The site on small ribosomal subunit protein uS8 from Syntrophus aciditrophicus posed a problem of mixed chemistry. Arginines and lysines lay among acidic and neutral polar side chains, with a phenylalanine and a pair of valines supplying some nonpolar surface. Any binder covering such a patch has to fit its shape while paying for the water it strips from the polar groups.

The target sequence was: MGMTDPIADMLTRIRNANRVHFKSVDVVYSGVNVNIAKVLKKTGYIGGYDVKKDEKGHDVLKVYLKYPDSKRTIINDIQRVSKPGRRVYVKGDEIPKVLNGYGVAIISTSKGVITDKEAREKSVGGEVLCKVW

The starting design, a minibinder of 93 residues, was: SKKTLEEIIRLYIIFLASSPPEKLDKYGAKFLGISEDEYKNYVVNGLAEELMEMVKKRFKKHLNKKGEMSLEKFEEIIKKVREEVEEEEKKEQ

The two are predicted to dock like this:
Amino acid sequence: MGMTDPIADMLTRIRNANRVHFKSVDVVYSGVNVNIAKVLKKTGYIGGYDVKKDEKGHDVLKVYLKYPDSKRTIINDIQRVSKPGRRVYVKGDEIPKVLNGYGVAIISTSKGVITDKEAREKSVGGEVLCKVW
Amino acid sequence: SKKTLEEIIRLYIIFLASSPPEKLDKYGAKFLGISEDEYKNYVVNGLAEELMEMVKKRFKKHLNKKGEMSLEKFEEIIKKVREEVEEEEKKEQ
């Protein structure tokens, strides 16, 4: 059986790697996963990402994690919101804040995969993929 | 196929990162031959690099003269880690 939620798998790998202070982690490649990584980089939660080939020639998304020091993490938590079978959508005028603006929601919209702040500014709604703080 | 230490460490990181969150410390500790409490203490005290050096040392024992080991051997080692954790969990029930 193939992977049923590539987004959830990526978030789990990031969370696990972050907890043990790994420098990087390979996650499943998909267009949406790359767009989520782009938002995480732009918002300062990760150090970067690359799309590379594995030993069999398949695309792999490599995420570079970053930390303030050897004990602390920049990502405190990252959680899947909209799931297959239980999708979560928000309207452009009803975009909620994550932790009163301390965190970020990542939303798939007609304007791309963007933050809750960007979605509010553009007055566009969409599917809430995940949230991070 | 044959893998260098660097490639094996990448595969090890994938193994842990893709594991169920509740098994993460159990698998890491089992592989290193230390208690789960000791493993957790390394993580919470900011000693993750020391843990990774211990991981590297454990895999170095399996390298041939060229500094490589087979993917099949890696998979055998990981399978044993999973099996041993599962066996210990049954005894705790």
């Amino acid at each position: 059986m193939g992977m049923t939620d590539p987004i959830a798998d990526m978030l789990t790998r990031i969370r696990n790697a972050n907890r043990v202070h790994f420098k990087s982690v390979d996650v499943v490649y998909s267009g949406v996963n790359v767009n989520i990584a782009k938002v995480l980089k732009k918002t300062g939660y990760i150090g970067g990402y690359d799309v590379k080939k594995d030993e069999k020639g398949h695309d792999v998304l490599k995420v570079y994690l970053k930390y303030p020091d050897s004990k602390r993490t920049i990502i405190n938590d990252i959680q899947r919101v909209s799931k297959p079978g239980r999708r979560v959508y928000v309207k452009g005028d009803e975009i909620p804040k994550v932790l009163n603006g301390y965190g970020v929601a990542i939303i798939s919209t007609s304007k791309g995969v963007i933050t809750d702040k960007e979605a509010r500014e553009k007055s566009v709604g969409g599917e809430v993929l995940c949230k991070v703080w | 196929s044959k893998k260098t230490l660097e490639e094996i460490i990448r595969l090890y990181i994938i193994f842990l990162a893709s594991s169920p969150p509740e098994k993460l410390d159990k698998y890491g500790a089992k592989f290193l031959g230390i208690s789960e409490d000791e493993y957790k203490n390394y993580v919470v005290n900011g000693l993750a690099e020391e843990l990774m050096e211990m991981v590297k040392k454990r895999f170095k024992k399996h390298l041939n003269k060229k500094g490589e080991m087979s993917l099949e051997k890696f998979e055998e080692i990981i399978k044993k880690v999973r099996e041993e954790v599962e066996e210990e969990e049954k005894k705790e029930q």

Every complex described here was modelled, and the binding outcomes were predicted from those models, not measured. Each round made one or more swaps in the incumbent, the best design up to that point, and was judged against it.

The first round tried A17Q/P21V, in the binder's first and second helices respectively. The starting design had no reliable placement on the target, so none of its residues could be assigned a partner. The pair was predicted to impair binding. The variant's placement was also uncertain, and the effect of the longer, polar glutamine could not be separated from that of losing the rigid proline.

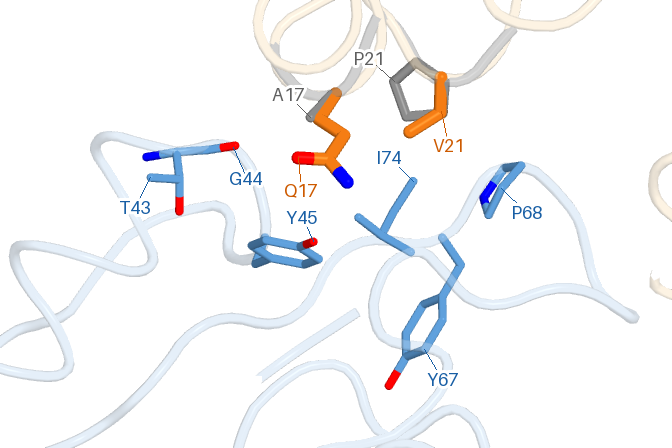
A17Q/P21V, with the old binder laid onto the new pose, showing old side chains in gray, new ones in orange and target residues including Y45, Y67 and P68 in blue. Here and below, any dashes link polar atoms that lie close in one sampled model; a bond that most other predictions lack is treated as absent in the text.

Round two combined T4S/A17V, removing a methyl group from the strand near the binder's N terminus and enlarging the alanine in the first helix. This was predicted to impair binding, and no trustworthy interface emerged. Valine branches at its beta carbon and suits helices less well than alanine, a possible cost, although the serine may have contributed.

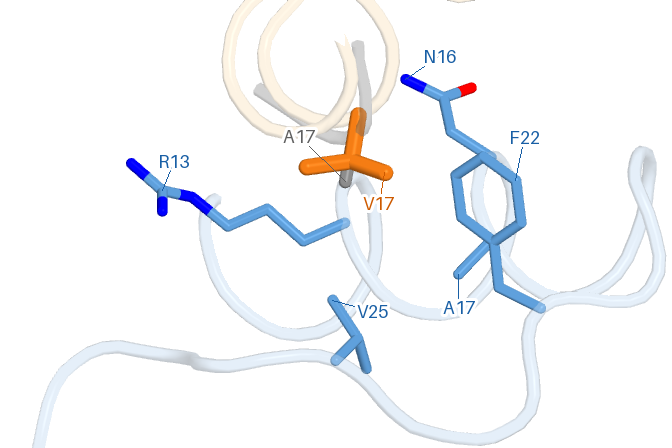
A17V with target R13, N16, A17, F22 and V25.

Next came A17T alone, exchanging the same methyl side chain for a branched one bearing a hydroxyl. The prediction was impaired binding, again without interpretable contacts. Glutamine, valine and threonine are all larger than alanine, so limited room was a plausible common explanation, though only threonine had been tested by itself.

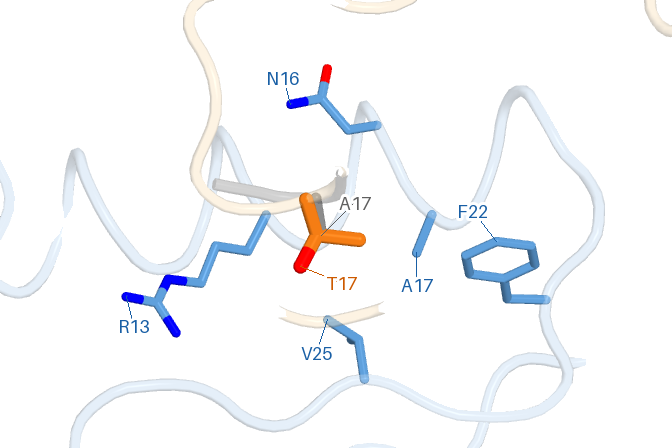
A17T with target R13, N16, A17, F22 and V25.

In round four, L24F replaced a leucine of the binder's second helix with an aromatic ring. It was predicted to impair binding. Phenylalanine is bulkier and less adaptable than leucine, but with the docking unresolved there was no telling whether the cost arose at the interface or within the binder.

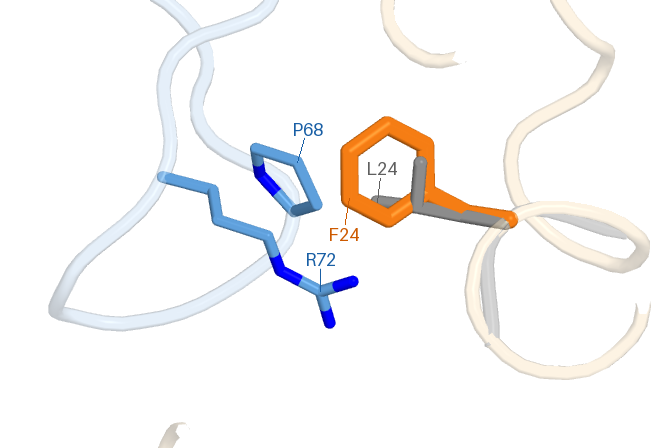
L24F with target P68 and R72, the old binder laid onto the new pose.

D25A then removed the negative charge from the neighbouring binder position. Binding was predicted to suffer. Since alanine generally sits well in a helix, the loss of the carboxylate seemed the likelier cause, although neither model could identify a partner for it.

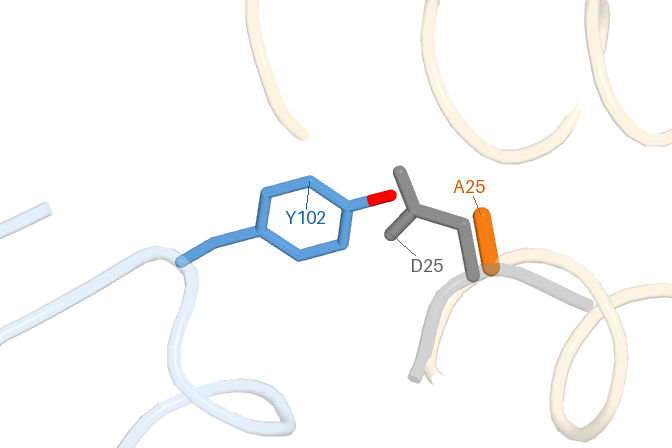
D25A with target Y102, the old binder superimposed on the new pose.

Round six, I13F/L24H, put rings in place of aliphatic side chains in the binder's first and second helices. Together they were predicted to impair binding. The complex remained poorly defined, leaving both the added bulk at 13 and the added polarity at 24 as possible causes.

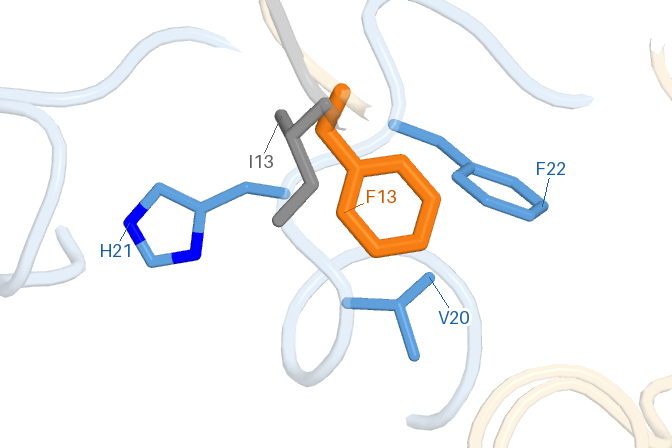
I13F with target V20, H21 and F22, the old binder laid onto the new pose.

With L24G, the binder's leucine side chain was removed altogether. This too was predicted to impair binding, and it yielded no dependable contacts. Glycine gives up packing and tends to loosen a helix. With phenylalanine, histidine and glycine all appearing in poorer variants, the position seemed to prefer leucine's size and shape.

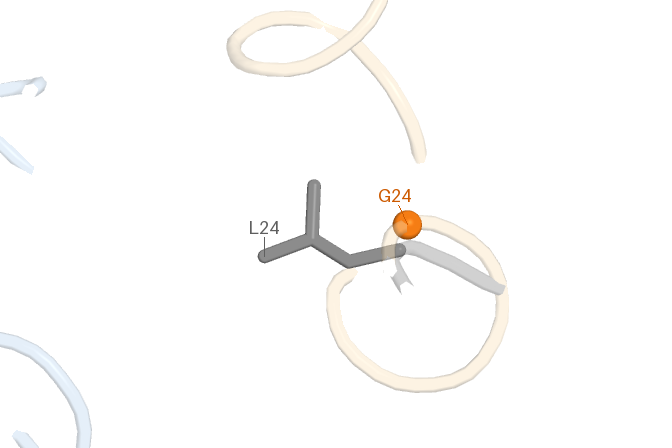
L24G, the old binder laid onto the new pose, with no target residue near enough to draw.

Round eight moved to the binder's fourth helix, where E49I traded a carboxylate for a branched hydrocarbon. Impaired binding was again the prediction. Lost solvation or helix stability might have been responsible, but the uncertain model offered no explanation.

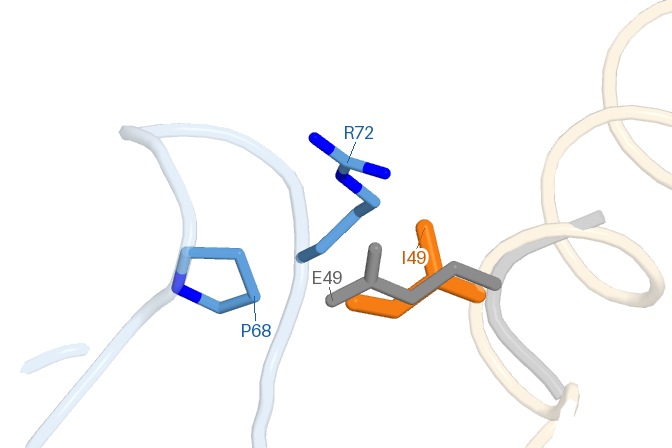
E49I with target P68 and R72, the old binder superimposed on the new pose.

R10E/I13L reversed a charge in the binder's first helix and exchanged a nearby isoleucine for its isomer. The combination was predicted to impair binding, and the starting design remained the incumbent. Without a credible docking, neither swap could be tied to a particular interaction.

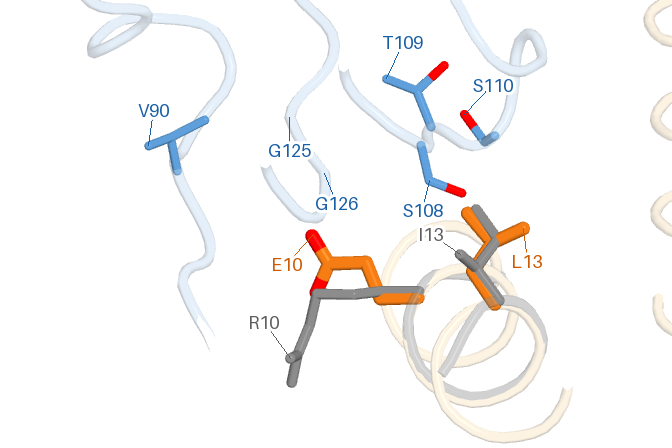
R10E/I13L with target residues including V90, S108, T109 and S110, the old binder laid onto the new pose.

Round ten tried I14N, replacing another first-helix isoleucine, likewise without an assignable partner, with an amide of similar size. It was predicted to improve binding greatly, and the variant became the incumbent. The binder now took a well-defined position, with N14 resting against target D26 and hydrogen bonding to both its backbone and its side chain. The likely reason was that an amide can satisfy polar groups on this target strand, whereas isoleucine would only shield them from water.

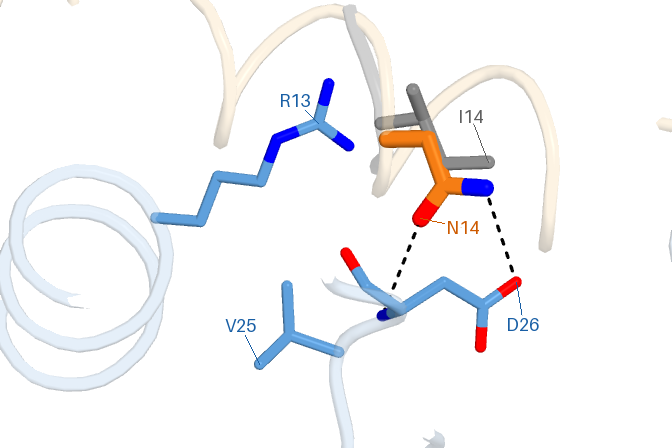
I14N with target R13, V25 and D26.

N14I/A17L then restored the isoleucine and enlarged binder A17. N14 had been bonded to target D26, while A17 had lain against target R13 and made a backbone hydrogen bond to target N16. The pair was predicted to impair binding severely, and the defined placement disappeared. Undoing the previous swap could have been enough to explain this, so the leucine's own effect remained unknown.

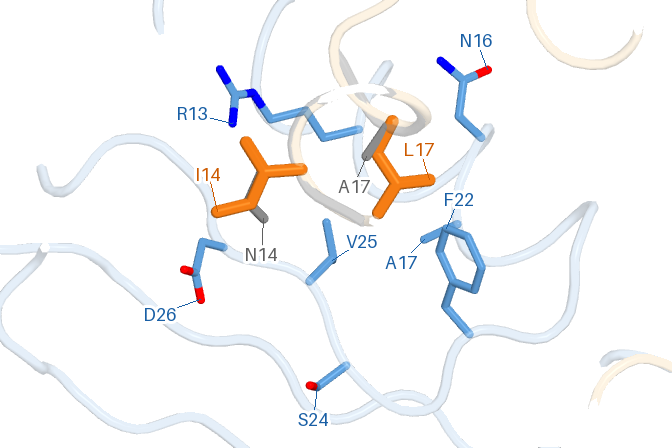
N14I/A17L, the variant laid onto the earlier design's pose, with target residues including R13, N16, F22 and D26.

Round twelve tested N14F/V44A. It replaced the binder's amide at target D26 with a ring and shortened a third-helix valine that only grazed target K71. A large impairment of binding was predicted, and again the binder could not be placed reliably. Phenylalanine, like isoleucine, lacks side-chain hydrogen bonding groups, which fitted a preference for polarity at 14, though V44A was not tested separately.

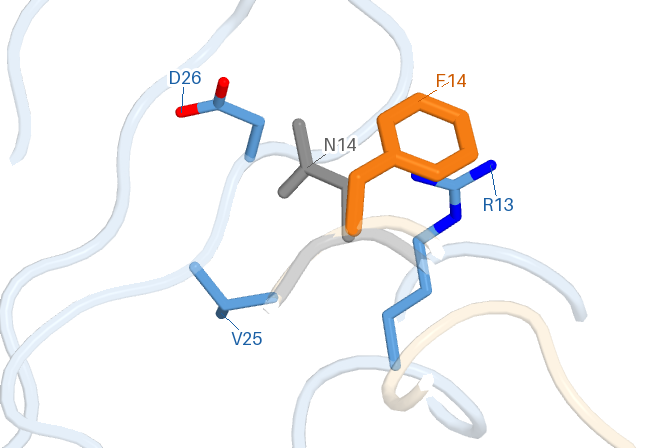
N14F, the variant laid onto the earlier design's pose, with target R13, V25 and D26.

The next pair was I13K/S19A. Binder I13 had leaned on target F22, and S19, in the loop after the first helix, had hydrogen bonded through its backbone to target N16. The swaps were predicted to improve binding, and both were kept. K13 still met F22, presumably through its methylene groups, and A19 preserved the backbone bond. Binder L16 gained its own backbone hydrogen bond to target N16.

Meanwhile, binder N14 lost its packing and its bond to the side chain of target D26, and binder L24 lost touch with target V20. A small shift toward target N16 may have outweighed those losses, but neither swap could be credited alone.

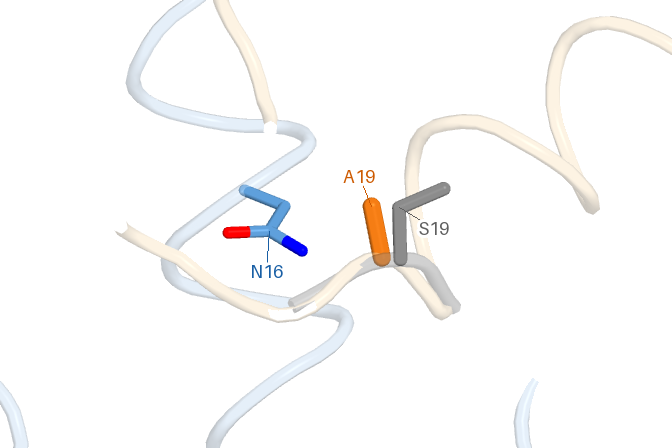
S19A with target N16.

In round fourteen, A17E placed a carboxylate where the binder's alanine had sat against target R13 and bonded through its backbone to target N16. It was predicted to impair binding. Yet E17 kept that bond, formed a salt bridge with R13 and touched target F22 and V25, while binder N14 gained a hydrogen bond to R13. Elsewhere, binder R10 lost a salt bridge with target D26, and binder L16 came away from F22. The larger side chain probably made its contacts at its neighbours' expense, consistent with the other enlargements at 17.

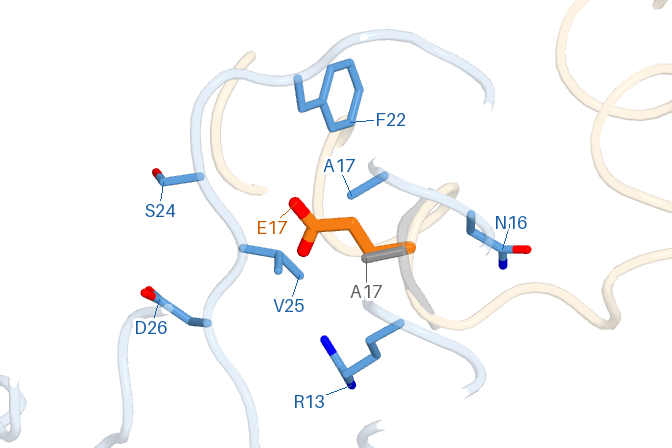
A17E with target residues including R13, N16, F22, V25 and D26.

D25Q/M52L altered two separate contacts, the salt bridge from binder D25 to target R19 and the packing of M52, in the binder's fourth helix, against target F22. This was predicted to impair binding sharply. Neither new residue held a lasting contact with the target, although binder L24 regained target V20. Glutamine lacks the charge that attracts arginine, and leucine may lack methionine's reach. Either loss could have dominated, though the earlier D25A result also pointed to a role for the acid.

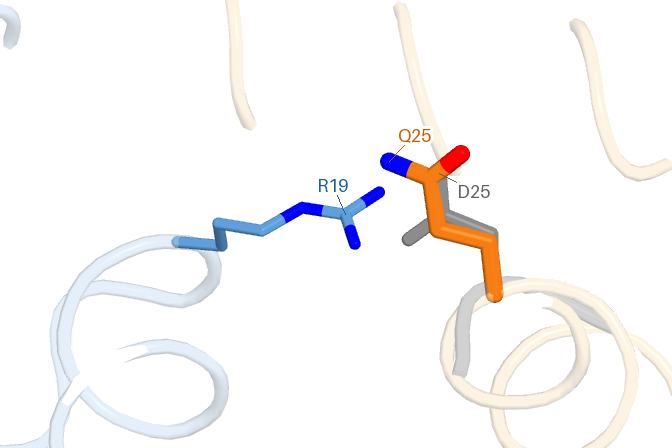
D25Q with target R19.

Round sixteen made the single swap V44D, at the third-helix valine that only brushed target K71. The aspartate was predicted to improve binding and was carried forward. It formed a salt bridge with target R19, already the partner of binder D25. An arginine's guanidinium group can engage more than one carboxylate, so the gain probably came from giving a nearly idle position a complementary charge, which alanine had not offered.

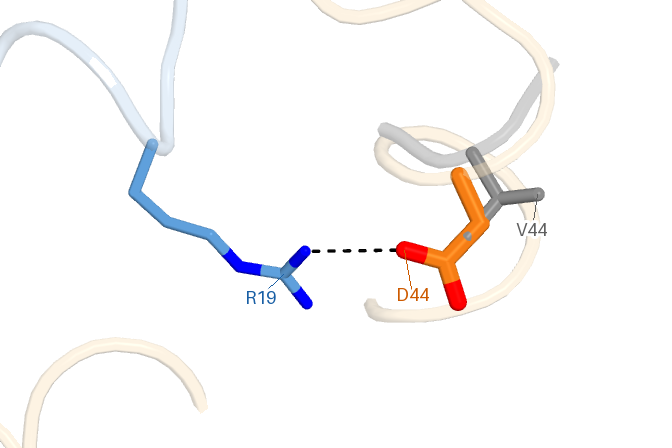
V44D with target R19.

R10E/S18G followed, both in the binder's first helix. In the incumbent's model R10 was now paired with target E55, and S18 made only glancing contact with target R13 and N16. Binding was predicted to improve, and this variant became the incumbent. E10 formed a salt bridge with target K62, binder K3 took up E55, and G18 remained as marginal as the serine had been.

The rearranged charge pairs offered a plausible reason, although the glycine might also have helped. R10E had appeared in a poorer variant in round nine, with a different companion swap and no settled interface, so its value may have depended on context.

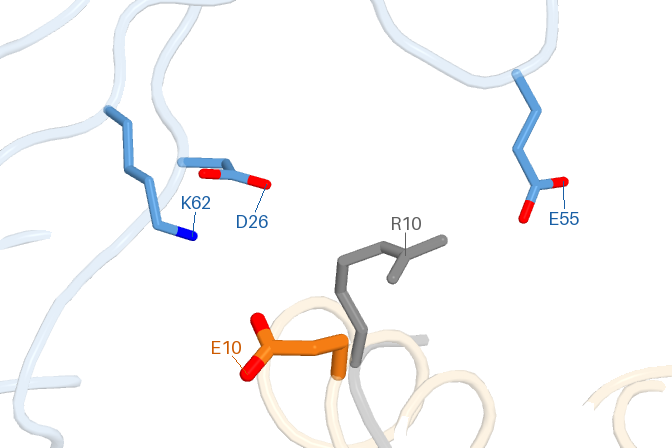
R10E with target D26, E55 and K62.

Round eighteen tried K40I, at a lysine in the binder's third helix that lay at the fringe of target R19. It was predicted to leave binding about the same, and the incumbent was retained. The isoleucine scarcely reached R19 either, suggesting that the position was too peripheral for this change of chemistry to matter.

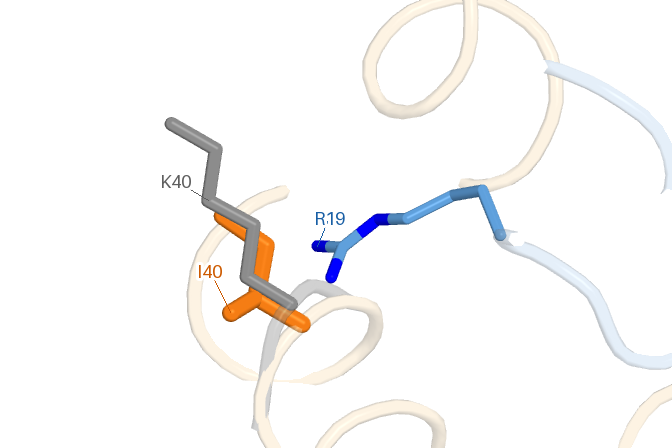
K40I with target R19.

The best design overall was the one from round seventeen, carrying R10E/I13K/I14N/S18G/S19A/V44D. It had a confidently modelled interface and was predicted to bind far better than the start.

Its sequence was: SKKTLEEIIELYKNFLAGAPPEKLDKYGAKFLGISEDEYKNYVDNGLAEELMEMVKKRFKKHLNKKGEMSLEKFEEIIKKVREEVEEEEKKEQ

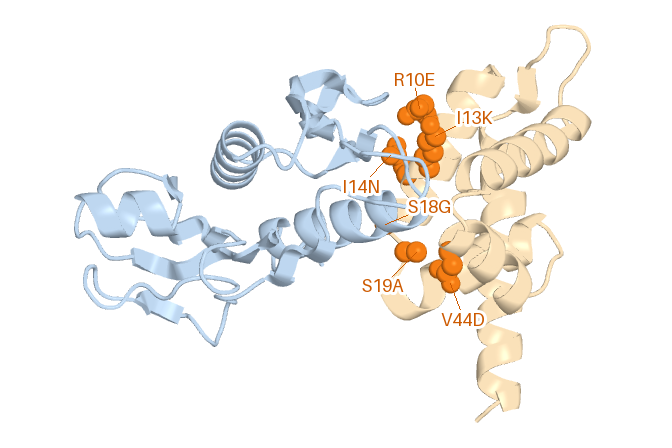
The whole final complex, with the target in pale blue, the binder in pale orange and the side chains that differ from the start as orange spheres.

Taken together, the predictions favored a binder that matched the target's charges locally: aspartates at 25 and 44 for target R19, a glutamate at 10 for target K62 and a lysine at 3 for target E55. Target F22 was covered by side chains with long nonpolar stretches, binder K13, L16 and M52. Target N16 was held by the backbone of binder residues 16, 17 and 19, where alanine fared best at 17. Around these, binder P21 rested on target T12, binder L24 on target N16 and R19, and binder V43 on R19, while the backbone of binder G46 bonded to target S70.

At binder position 14 the predictions strongly favored asparagine over a hydrophobic residue, even though its contacts with target D26 did not persist in the final model. They argued against enlarging A17, even to gain a salt bridge, against replacing L24 with a ring or glycine, and against giving up the charge of D25, especially together with the reach of M52.